Target, a bacterial acyl-CoA thioesterase: MIKVSDSYTEMTELVLPNDTNSLGNLLGGKLMFWIDICAAISAMRVTKIVCVTAGVDDLIFLAPIRLGDAVKLKAIVNRTFNSSLEVGVDVYAENMSTGEIRHSNSAYLTFVCVDKQGKPIPVPEVSPISPDEKRKFDGALHRREERLRKKEILQRQSS

Starting design, a 64-residue minibinder: MSSEEAIKLARELKDSMFEYLDEYEQNNADTEEGEEKAVELAAEVQKFFNEVAEELLERIYDSQ

Modelled complex:
């Protein structure tokens, strides 16, 4: 049994001029790219195999991240299912002039695990230990169930 | 479509989504209003990605 903490991954990036729009804010696609990489590494620490991003929830810019900020991304696998897993990513921005740190974003990414031929393969189970890890573990199931409910509603409306 | 082809397309769609959002923002976020529209667009593109990626990877998703 793998602990969810074994998947913990950090990335730190400095926001450079080429990473920003003309207002000096971090480009949204650039942030999404960093989030996806951090999450993928976290997932691969559990799976040891190729992971494919199958969904991204709540990846919305809650507050601007500025030129010159240090951005810390923290990823952890919240829960595994048979052939997929959910990774939670928290994004923090540090203002390097003041030292003030803001929690700028959260995101949940769903990965599916496949062999070299693209066939789904079993993902190891993970164990949450701390109260926070247990809340994230339970939350991952709820988010999965909600996605399935929304899919069923949309399919009925489309038919 | 094979599972291999579906995975390739999902990855290409994801990469295209990131590039599209950056291009839009670089061209339109020179005002606060433009930046707000870019955030709204990012939410819609994320939803679109989820729907298409789910369709492309449905066999994998359903095995769970």
């Amino acid at each position: 049994m793998i602990k969810v903490s074994d998947s913990y991954t950090e990335m730190t990036e400095l926001v450079l001029p080429n990473d920003t729009n003309s207002l000096g804010n971090l480009l949204g696609g650039k942030l999404m790219f960093w989030i996806d990489i951090c999450a993928a590494i976290s997932a691969m620490r559990v799976t040891k195999i190729v992971c494919v991003t199958a969904g991204v929830d709540d990846l919305i810019f809650l507050a601007p991240i500025r030129l010159g900020d240090a951005v810390k991304l923290k990823a952890i696998v919240n829960r595994t299912f048979n052939s997929s897993l959910e990774v939670g990513v928290d994004v923090y921005a540090e203002n390097m002039s003041t030292g003030e740190i803001r929690h700028s974003n959260s995101a949940y990414l769903t990965f599916v695990c496949v062999d070299k031929q693209g066939k789904p393969i079993p993902v190891p189970e993970v164990s949450p230990i701390s109260p926070d890890e247990k809340r994230k573990f339970d939350g991952a199931l709820h988010r999965r169930e909600e996605r399935l409910r929304k899919k069923e509603i949309l399919q009925r409306q489309s038919s | 479509m094979s599972s291999e082809e579906a995975i390739k397309l999902a990855r290409e769609l994801k990469d295209s989504m990131f590039e599209y959002l950056d291009e839009y923002e670089q061209n339109n976020a020179d005002t606060e209003e433009g930046e707000e529209k870019a955030v709204e667009l990012a939410a819609e593109v994320q939803k679109f990605f989820n729907e298409v990626a789910e369709e492309l990877l449905e066999r994998i998703y359903d095995s769970q």

The binder's two helices lay across the target strand from Val52 to Asp57 and the helix carrying Gly29, Met32, Phe33 and Asp36. The turn between them met the target loop from Asn21 to Leu27, and the binder's ends sat near target Val112 to Pro120. All structures and binding effects here came from computer prediction, and none was measured. Each mutant was built on, and compared with, the best design so far, called the reference.

Together, K14Y, E25L and A29L severely compromised predicted affinity. The mutant had no reliable pose, so any explanation is inference. Binder Lys14 had formed a salt bridge with target Asp36, and binder Glu25 had hydrogen-bonded to target Asn21 and the Gly28 backbone. Tyrosine lacks the charge and leucine the polar group for those jobs. Leucine may also have crowded target Asn21 where binder Ala29 had fitted.

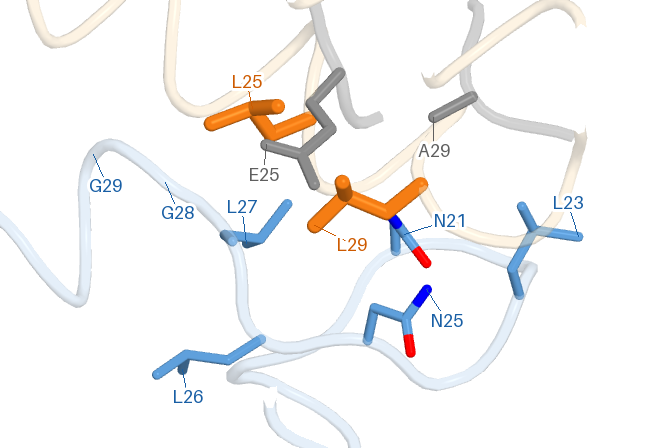
E25L and A29L laid onto the earlier pose near target Asn21, Leu27 and Gly28, with old side chains gray, new ones orange and target residues blue. These views use one predicted model apiece and draw its polar contacts as dashes; the text goes by what most predictions agree on, which may be fewer bonds.

With S3M, E4Q and E32L, predicted binding came out far weaker than for the reference, and the model could not place the binder with confidence. Binder Ser3 had rested on target Gly118, while binder Glu4 and Glu32 only grazed target Gln117 and Leu23. Such light contacts did not explain so large a drop.

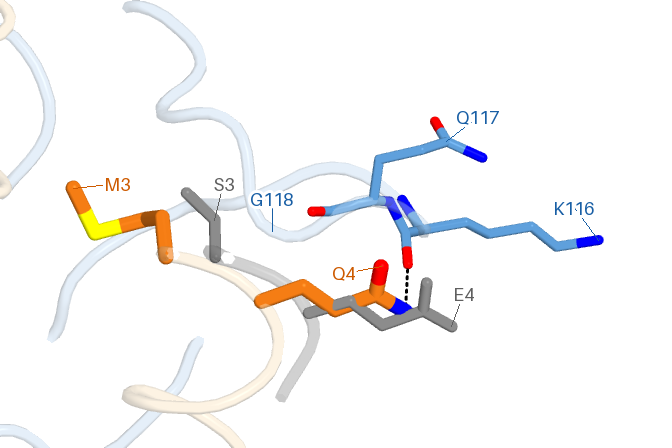
E4Q and S3M beside target Lys116, Gln117 and Gly118.

Swapped into the reference, E35Q boosted modelled binding and was kept. Like the glutamate, binder Gln35 in the second helix hydrogen-bonded to target Asn21 and Asn25. An amide can both donate and accept hydrogen bonds and costs less to bury than a charge, which may explain the gain. It came even though binder Ala29 lost its backbone bond to target Ser22.

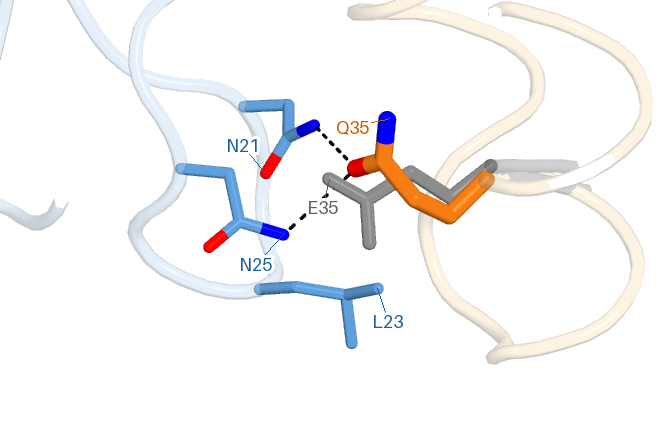
E35Q with target Asn21, Leu23 and Asn25.

The E4L, T31S and Q46I substitutions raised predicted affinity, and all were carried forward. Binder Leu4 lay against target Gln117 and Gly118, where glutamate had hardly reached. Binder Ile46 kept the glutamine's contact with target Val56 and added Met32, a natural partner for a hydrophobic side chain. Binder Ser31, like threonine, only brushed target Leu23. Better packing was the likely cause, though no substitution was tested alone.

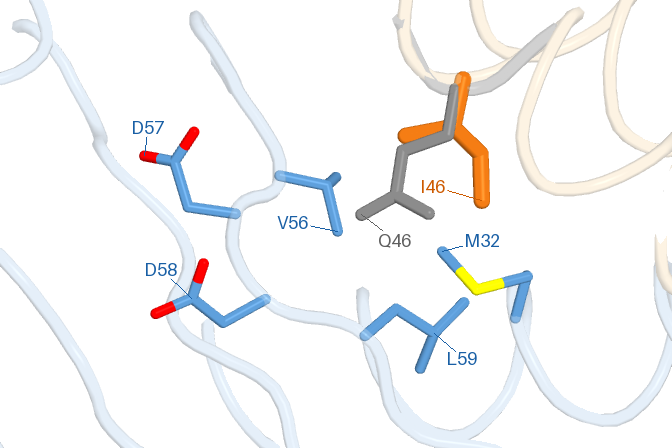
Q46I with target Met32, Val56 and Leu59.

With E25Q, D30K and S63G, computed binding was weaker than for the reference. Binder Gln25 still bonded to the target Gly28 backbone but lost Asn21, as did binder Ala29, which also let go of target Ser22. Binder Lys30 stayed peripheral. A loosened hold on this loop probably outweighed new bonds from binder Gly63 to target Asn82 and binder Gln26 to target Thr20.

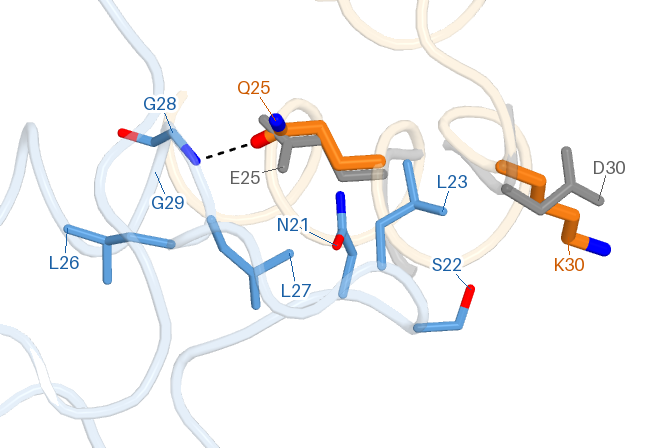
E25Q and D30K near target Asn21, Ser22, Leu27 and Gly28.

Introducing D22N, E58D and I60L did not appreciably alter predicted binding, so the reference stood. Binder Asn22 kept the bonds to the target Gly29 and Lys30 backbone, and binder Asp58 kept the salt bridge with target Lys151. Binder Leu60 added contacts with target Ser83 and Val112, without net benefit.

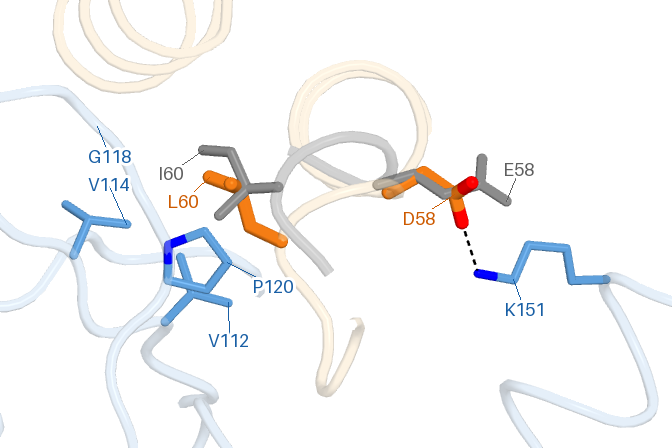
I60L and E58D with target Val112, Val114, Pro120 and Lys151.

The combination of S31F, Q35A and Y61H sharply reduced predicted affinity and left no dependable pose. Alanine could not make binder Gln35's hydrogen bonds to target Asn21 and Asn25, a plausible cause. But the mutant also put a bulky ring near target Leu23 and shrank binder Tyr61, which had rested on target Ser84 and Val112.

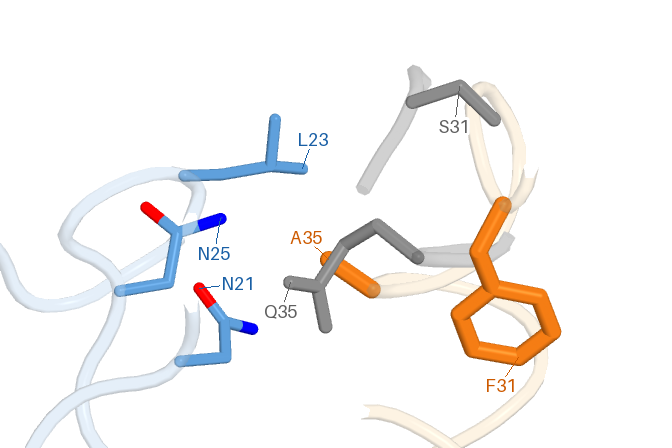
Q35A and S31F laid onto the earlier pose beside target Asn21, Leu23 and Asn25.

With S3Q alone, modelled binding about equalled the reference, which stayed. Binder Gln3 touched target Gly118 just as serine had, suggesting room for a longer polar side chain at this tip of the helix.

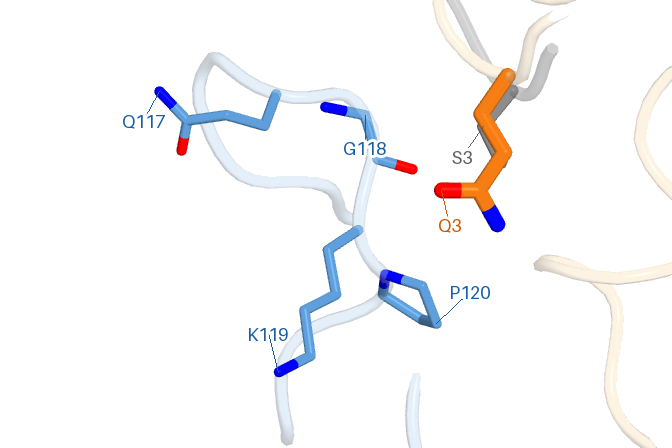
S3Q beside target Gln117 to Pro120.

On its own, D22N left predicted binding essentially unchanged and was not adopted. Binder Asn22 reproduced the aspartate's packing on target Leu27 and Gly29 and its bonds to the Gly29 and Lys30 backbone. Shape and hydrogen bonding seemed to matter more here than charge.

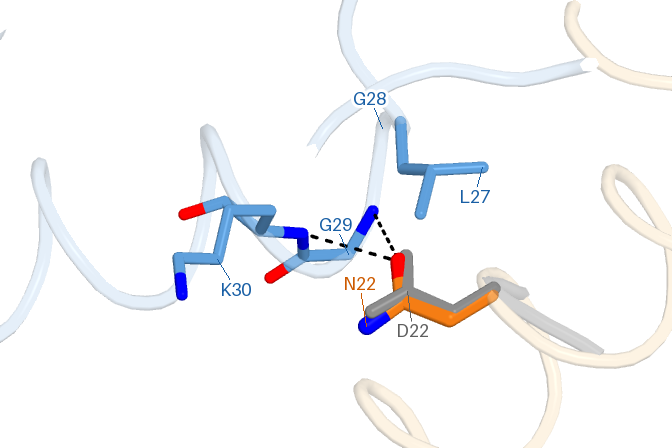
D22N with target Leu27 to Lys30.

The A10L, D22N and V45A substitutions boosted predicted affinity, and this mutant became the reference. Binder Ala10 had made no lasting contact, whereas Leu10 reached target Val52 and Ala54, a small hydrophobic patch on the strand. Binder position 45 stayed off the target, and Asn22 behaved as before. Since D22N alone was neutral, Leu10 was the likeliest contributor, although V45A may have helped the helices settle differently.

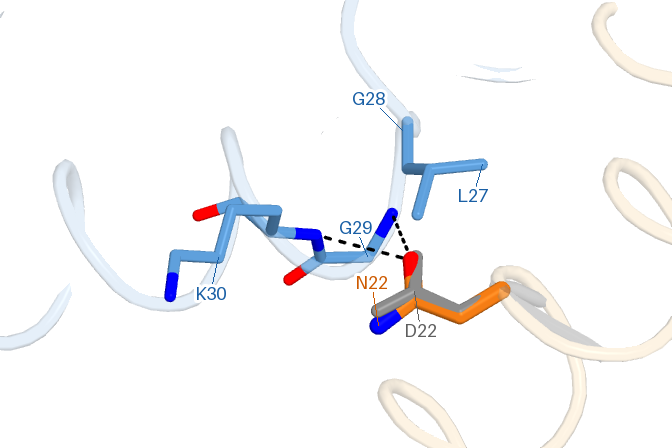
D22N against target Leu27, Gly29 and Lys30.

With S3Q, I7V and N27K, computed binding came out level with the reference, and none was retained. Binder Gln3 gave up serine's hydrogen bond to the target Gly118 backbone but touched Lys119. The smaller binder Val7 still reached target Val114 and Gly118, and binder position 27 made no regular contact.

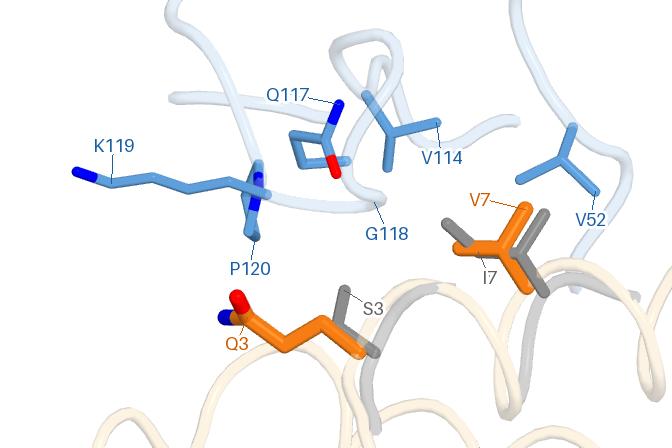
S3Q and I7V near target Val114, Gly118 and Lys119.

Swapped in together, K47D, L57V and I60L did not shift predicted binding, leaving the reference in place. Binder Val57 lost target Ala54 but held Val112, and binder Leu60 sat on target Pro120 as isoleucine had. The charge reversal at binder position 47 lay outside the interface.

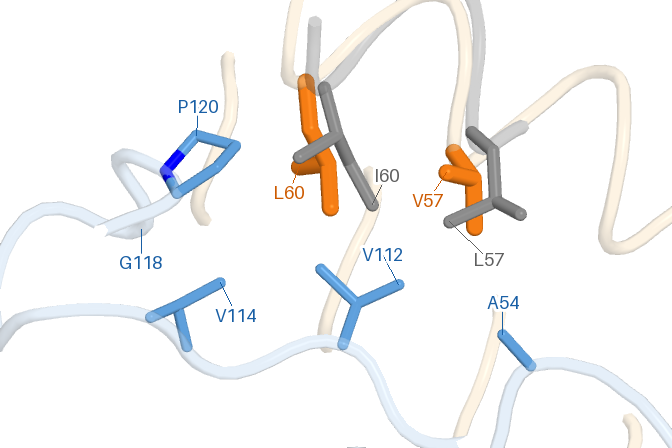
I60L and L57V with target Ala54, Val112 and Pro120.

The S3Q, N27K and V39N substitutions spared predicted affinity without displacing the reference. Binder Gln3 again touched target Gly118 without the hydrogen bond, and binder Lys27 stayed clear. Binder Asn39 took over valine's contact with target Phe61, so that spot apparently tolerated a polar group of similar size.

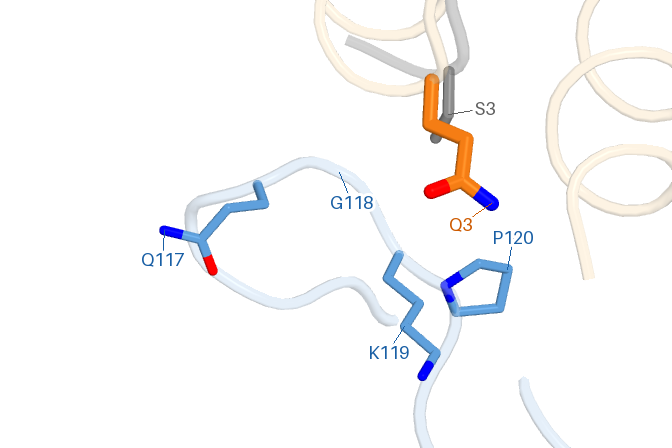
S3Q near target Gly118 and Lys119.

With S3Q, L57V and E58D, modelled binding again matched the reference, which was retained. Binder Gln3 lay on target Gly118 and Lys119, and binder Val57 kept only target Val112. The shorter binder Asp58 lost a hydrogen bond to target Gln155 but preserved the salt bridge with Lys151, perhaps the more useful interaction.

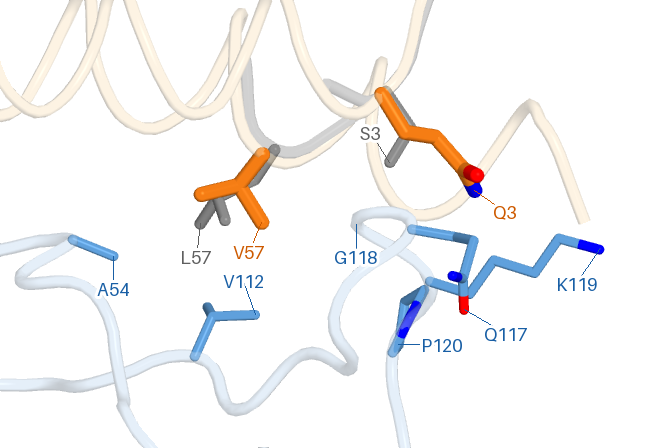
S3Q and L57V with target Ala54, Val112, Gly118 and Lys119.

Placed in the reference, N22R impaired predicted binding. Binder Arg22 still touched target Leu27 but lost the bonds to the Gly29 and Lys30 backbone, and binder Glu25 lost its bond to target Asn21. Backbone NH groups at the start of a helix welcome a short acceptor such as Asp or Asn. Arginine is long and a donor, which probably made it a poor fit.

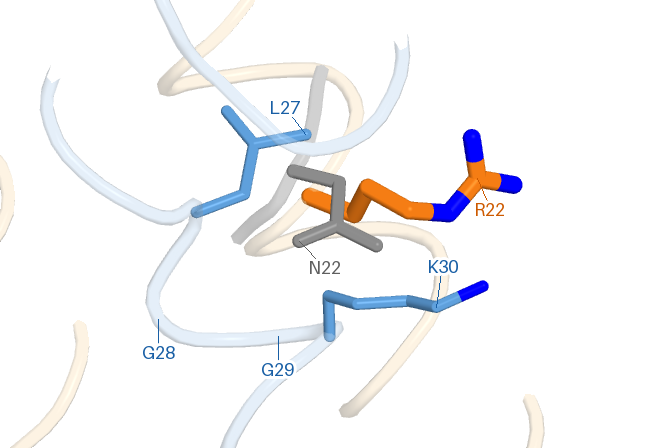
N22R beside target Leu27 to Lys30.

The L10M, A29H and N50L substitutions cut predicted affinity drastically, with no trustworthy pose. Leucine could not replace binder Asn50's hydrogen bond to the target Val56 backbone, and histidine may have been too large where binder Ala29 met target Asn21. Methionine also changed the residue that had covered target Val52 and Ala54. These effects could not be separated.

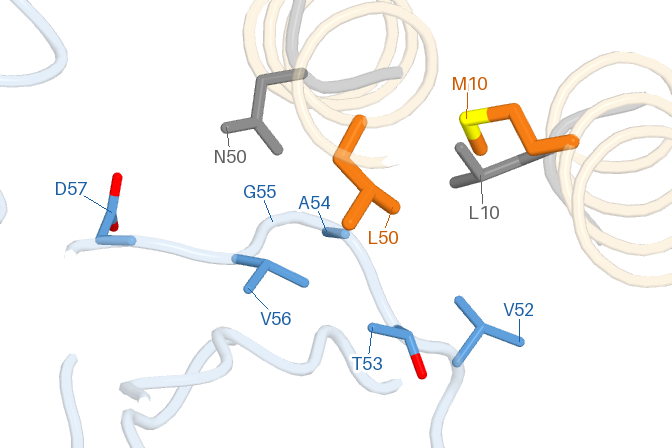
N50L and L10M along the target strand from Val52 to Asp57.

With D30T, computed binding was about equal to the reference, which stayed. Either side chain in the binder's turn only skimmed target Ser22 and Leu23, so the charge probably contributed little.

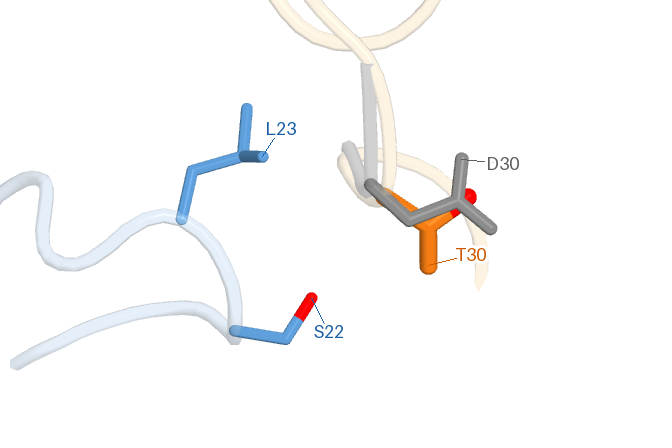
D30T near target Ser22 and Leu23.

Swapped into the reference, Q35K, L57Q and D62T weakened predicted binding. Binder Lys35 made neither of glutamine's hydrogen bonds to target Asn21 and Asn25, and binder Glu25 lost Asn21 too. Binder Gln57 kept leucine's contacts and added a bond to the target Ala54 backbone, while binder Thr62 stayed out of contact. The broken asparagine network was the likeliest cause.

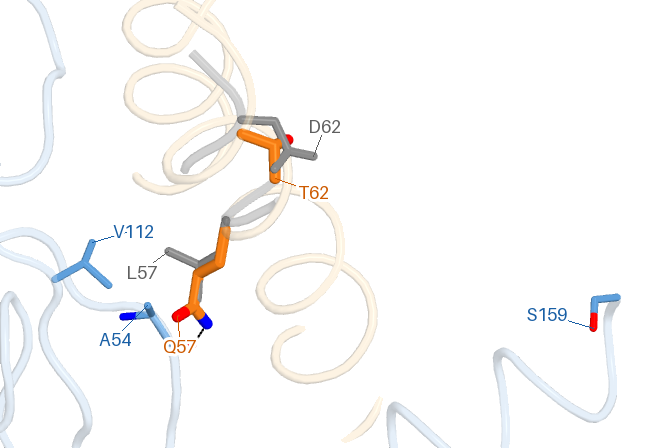
L57Q and D62T with target Ala54, Val112 and Ser159.

The L4V, L21Y and I46P substitutions greatly compromised predicted affinity. Binder Val4 lost target Gly118, while binder Tyr21 pressed on target Gly29 and Met32, which leucine had only grazed. Binder Pro46 kept target Val56 and Leu59 but lost Met32. Proline in mid-helix also removes a backbone hydrogen bond, making it the main suspect, though the tyrosine could have crowded the interface.

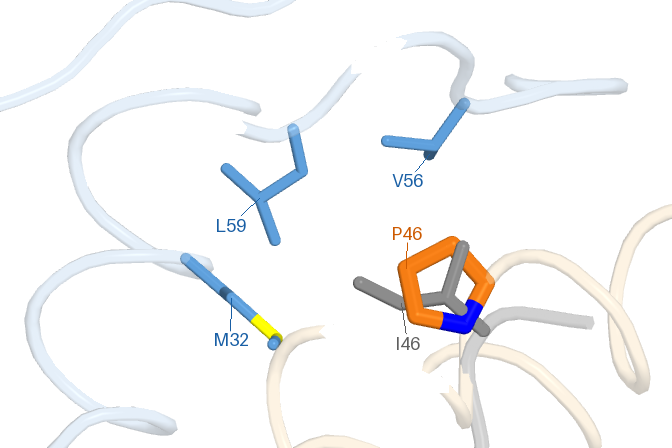
I46P with target Met32, Val56 and Leu59.

The best design overall carried E4L, A10L, D22N, T31S, E35Q, V45A and Q46I. It had a confidently modelled interface and was predicted to bind far better than the start.

Final design: MSSLEAIKLLRELKDSMFEYLNEYEQNNADSEEGQEKAVELAAEAIKFFNEVAEELLERIYDSQ

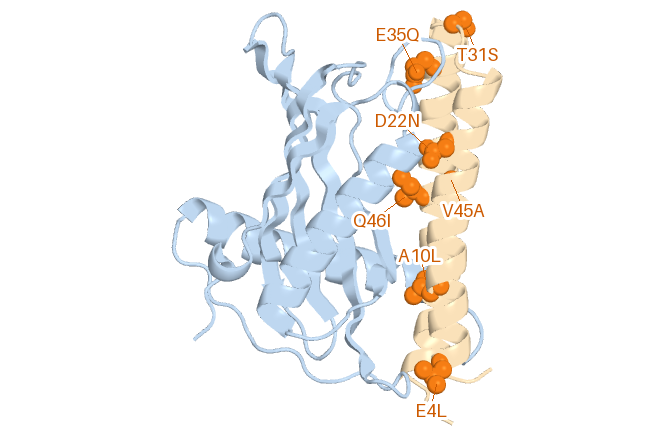
The final complex, with the target pale blue, the binder pale orange and side chains that differ from the start as orange spheres.

For this target, the predictions favored precise polar contacts at the loop and hydrophobic cover along the strand. The clearest evidence, from single substitutions, was for Gln at binder position 35, facing target Asn21 and Asn25, and Asp or Asn at binder position 22, facing the target Gly29 and Lys30 backbone. Grouped substitutions supported Leu10 on target Val52 and Ala54, Ile46 on target Met32, Val56 and Leu59, and Leu4 on target Gln117 and Gly118.

They also favored keeping binder Lys14 opposite target Asp36, Glu25 and a small Ala29 by target Asn21, Asn50 on the target Val56 backbone, and Tyr61 on target Val112, although these were only changed in groups. Binder Phe18 lay across the target helix but was never varied. Binder positions 3, 7, 27, 30, 39, 47, 57, 58 and 60 accepted at least some changes at no predicted cost. The things to avoid appeared to be long basic side chains at binder positions 22 and 35, extra bulk in the turn, removal of polar anchors, and proline inside the second helix.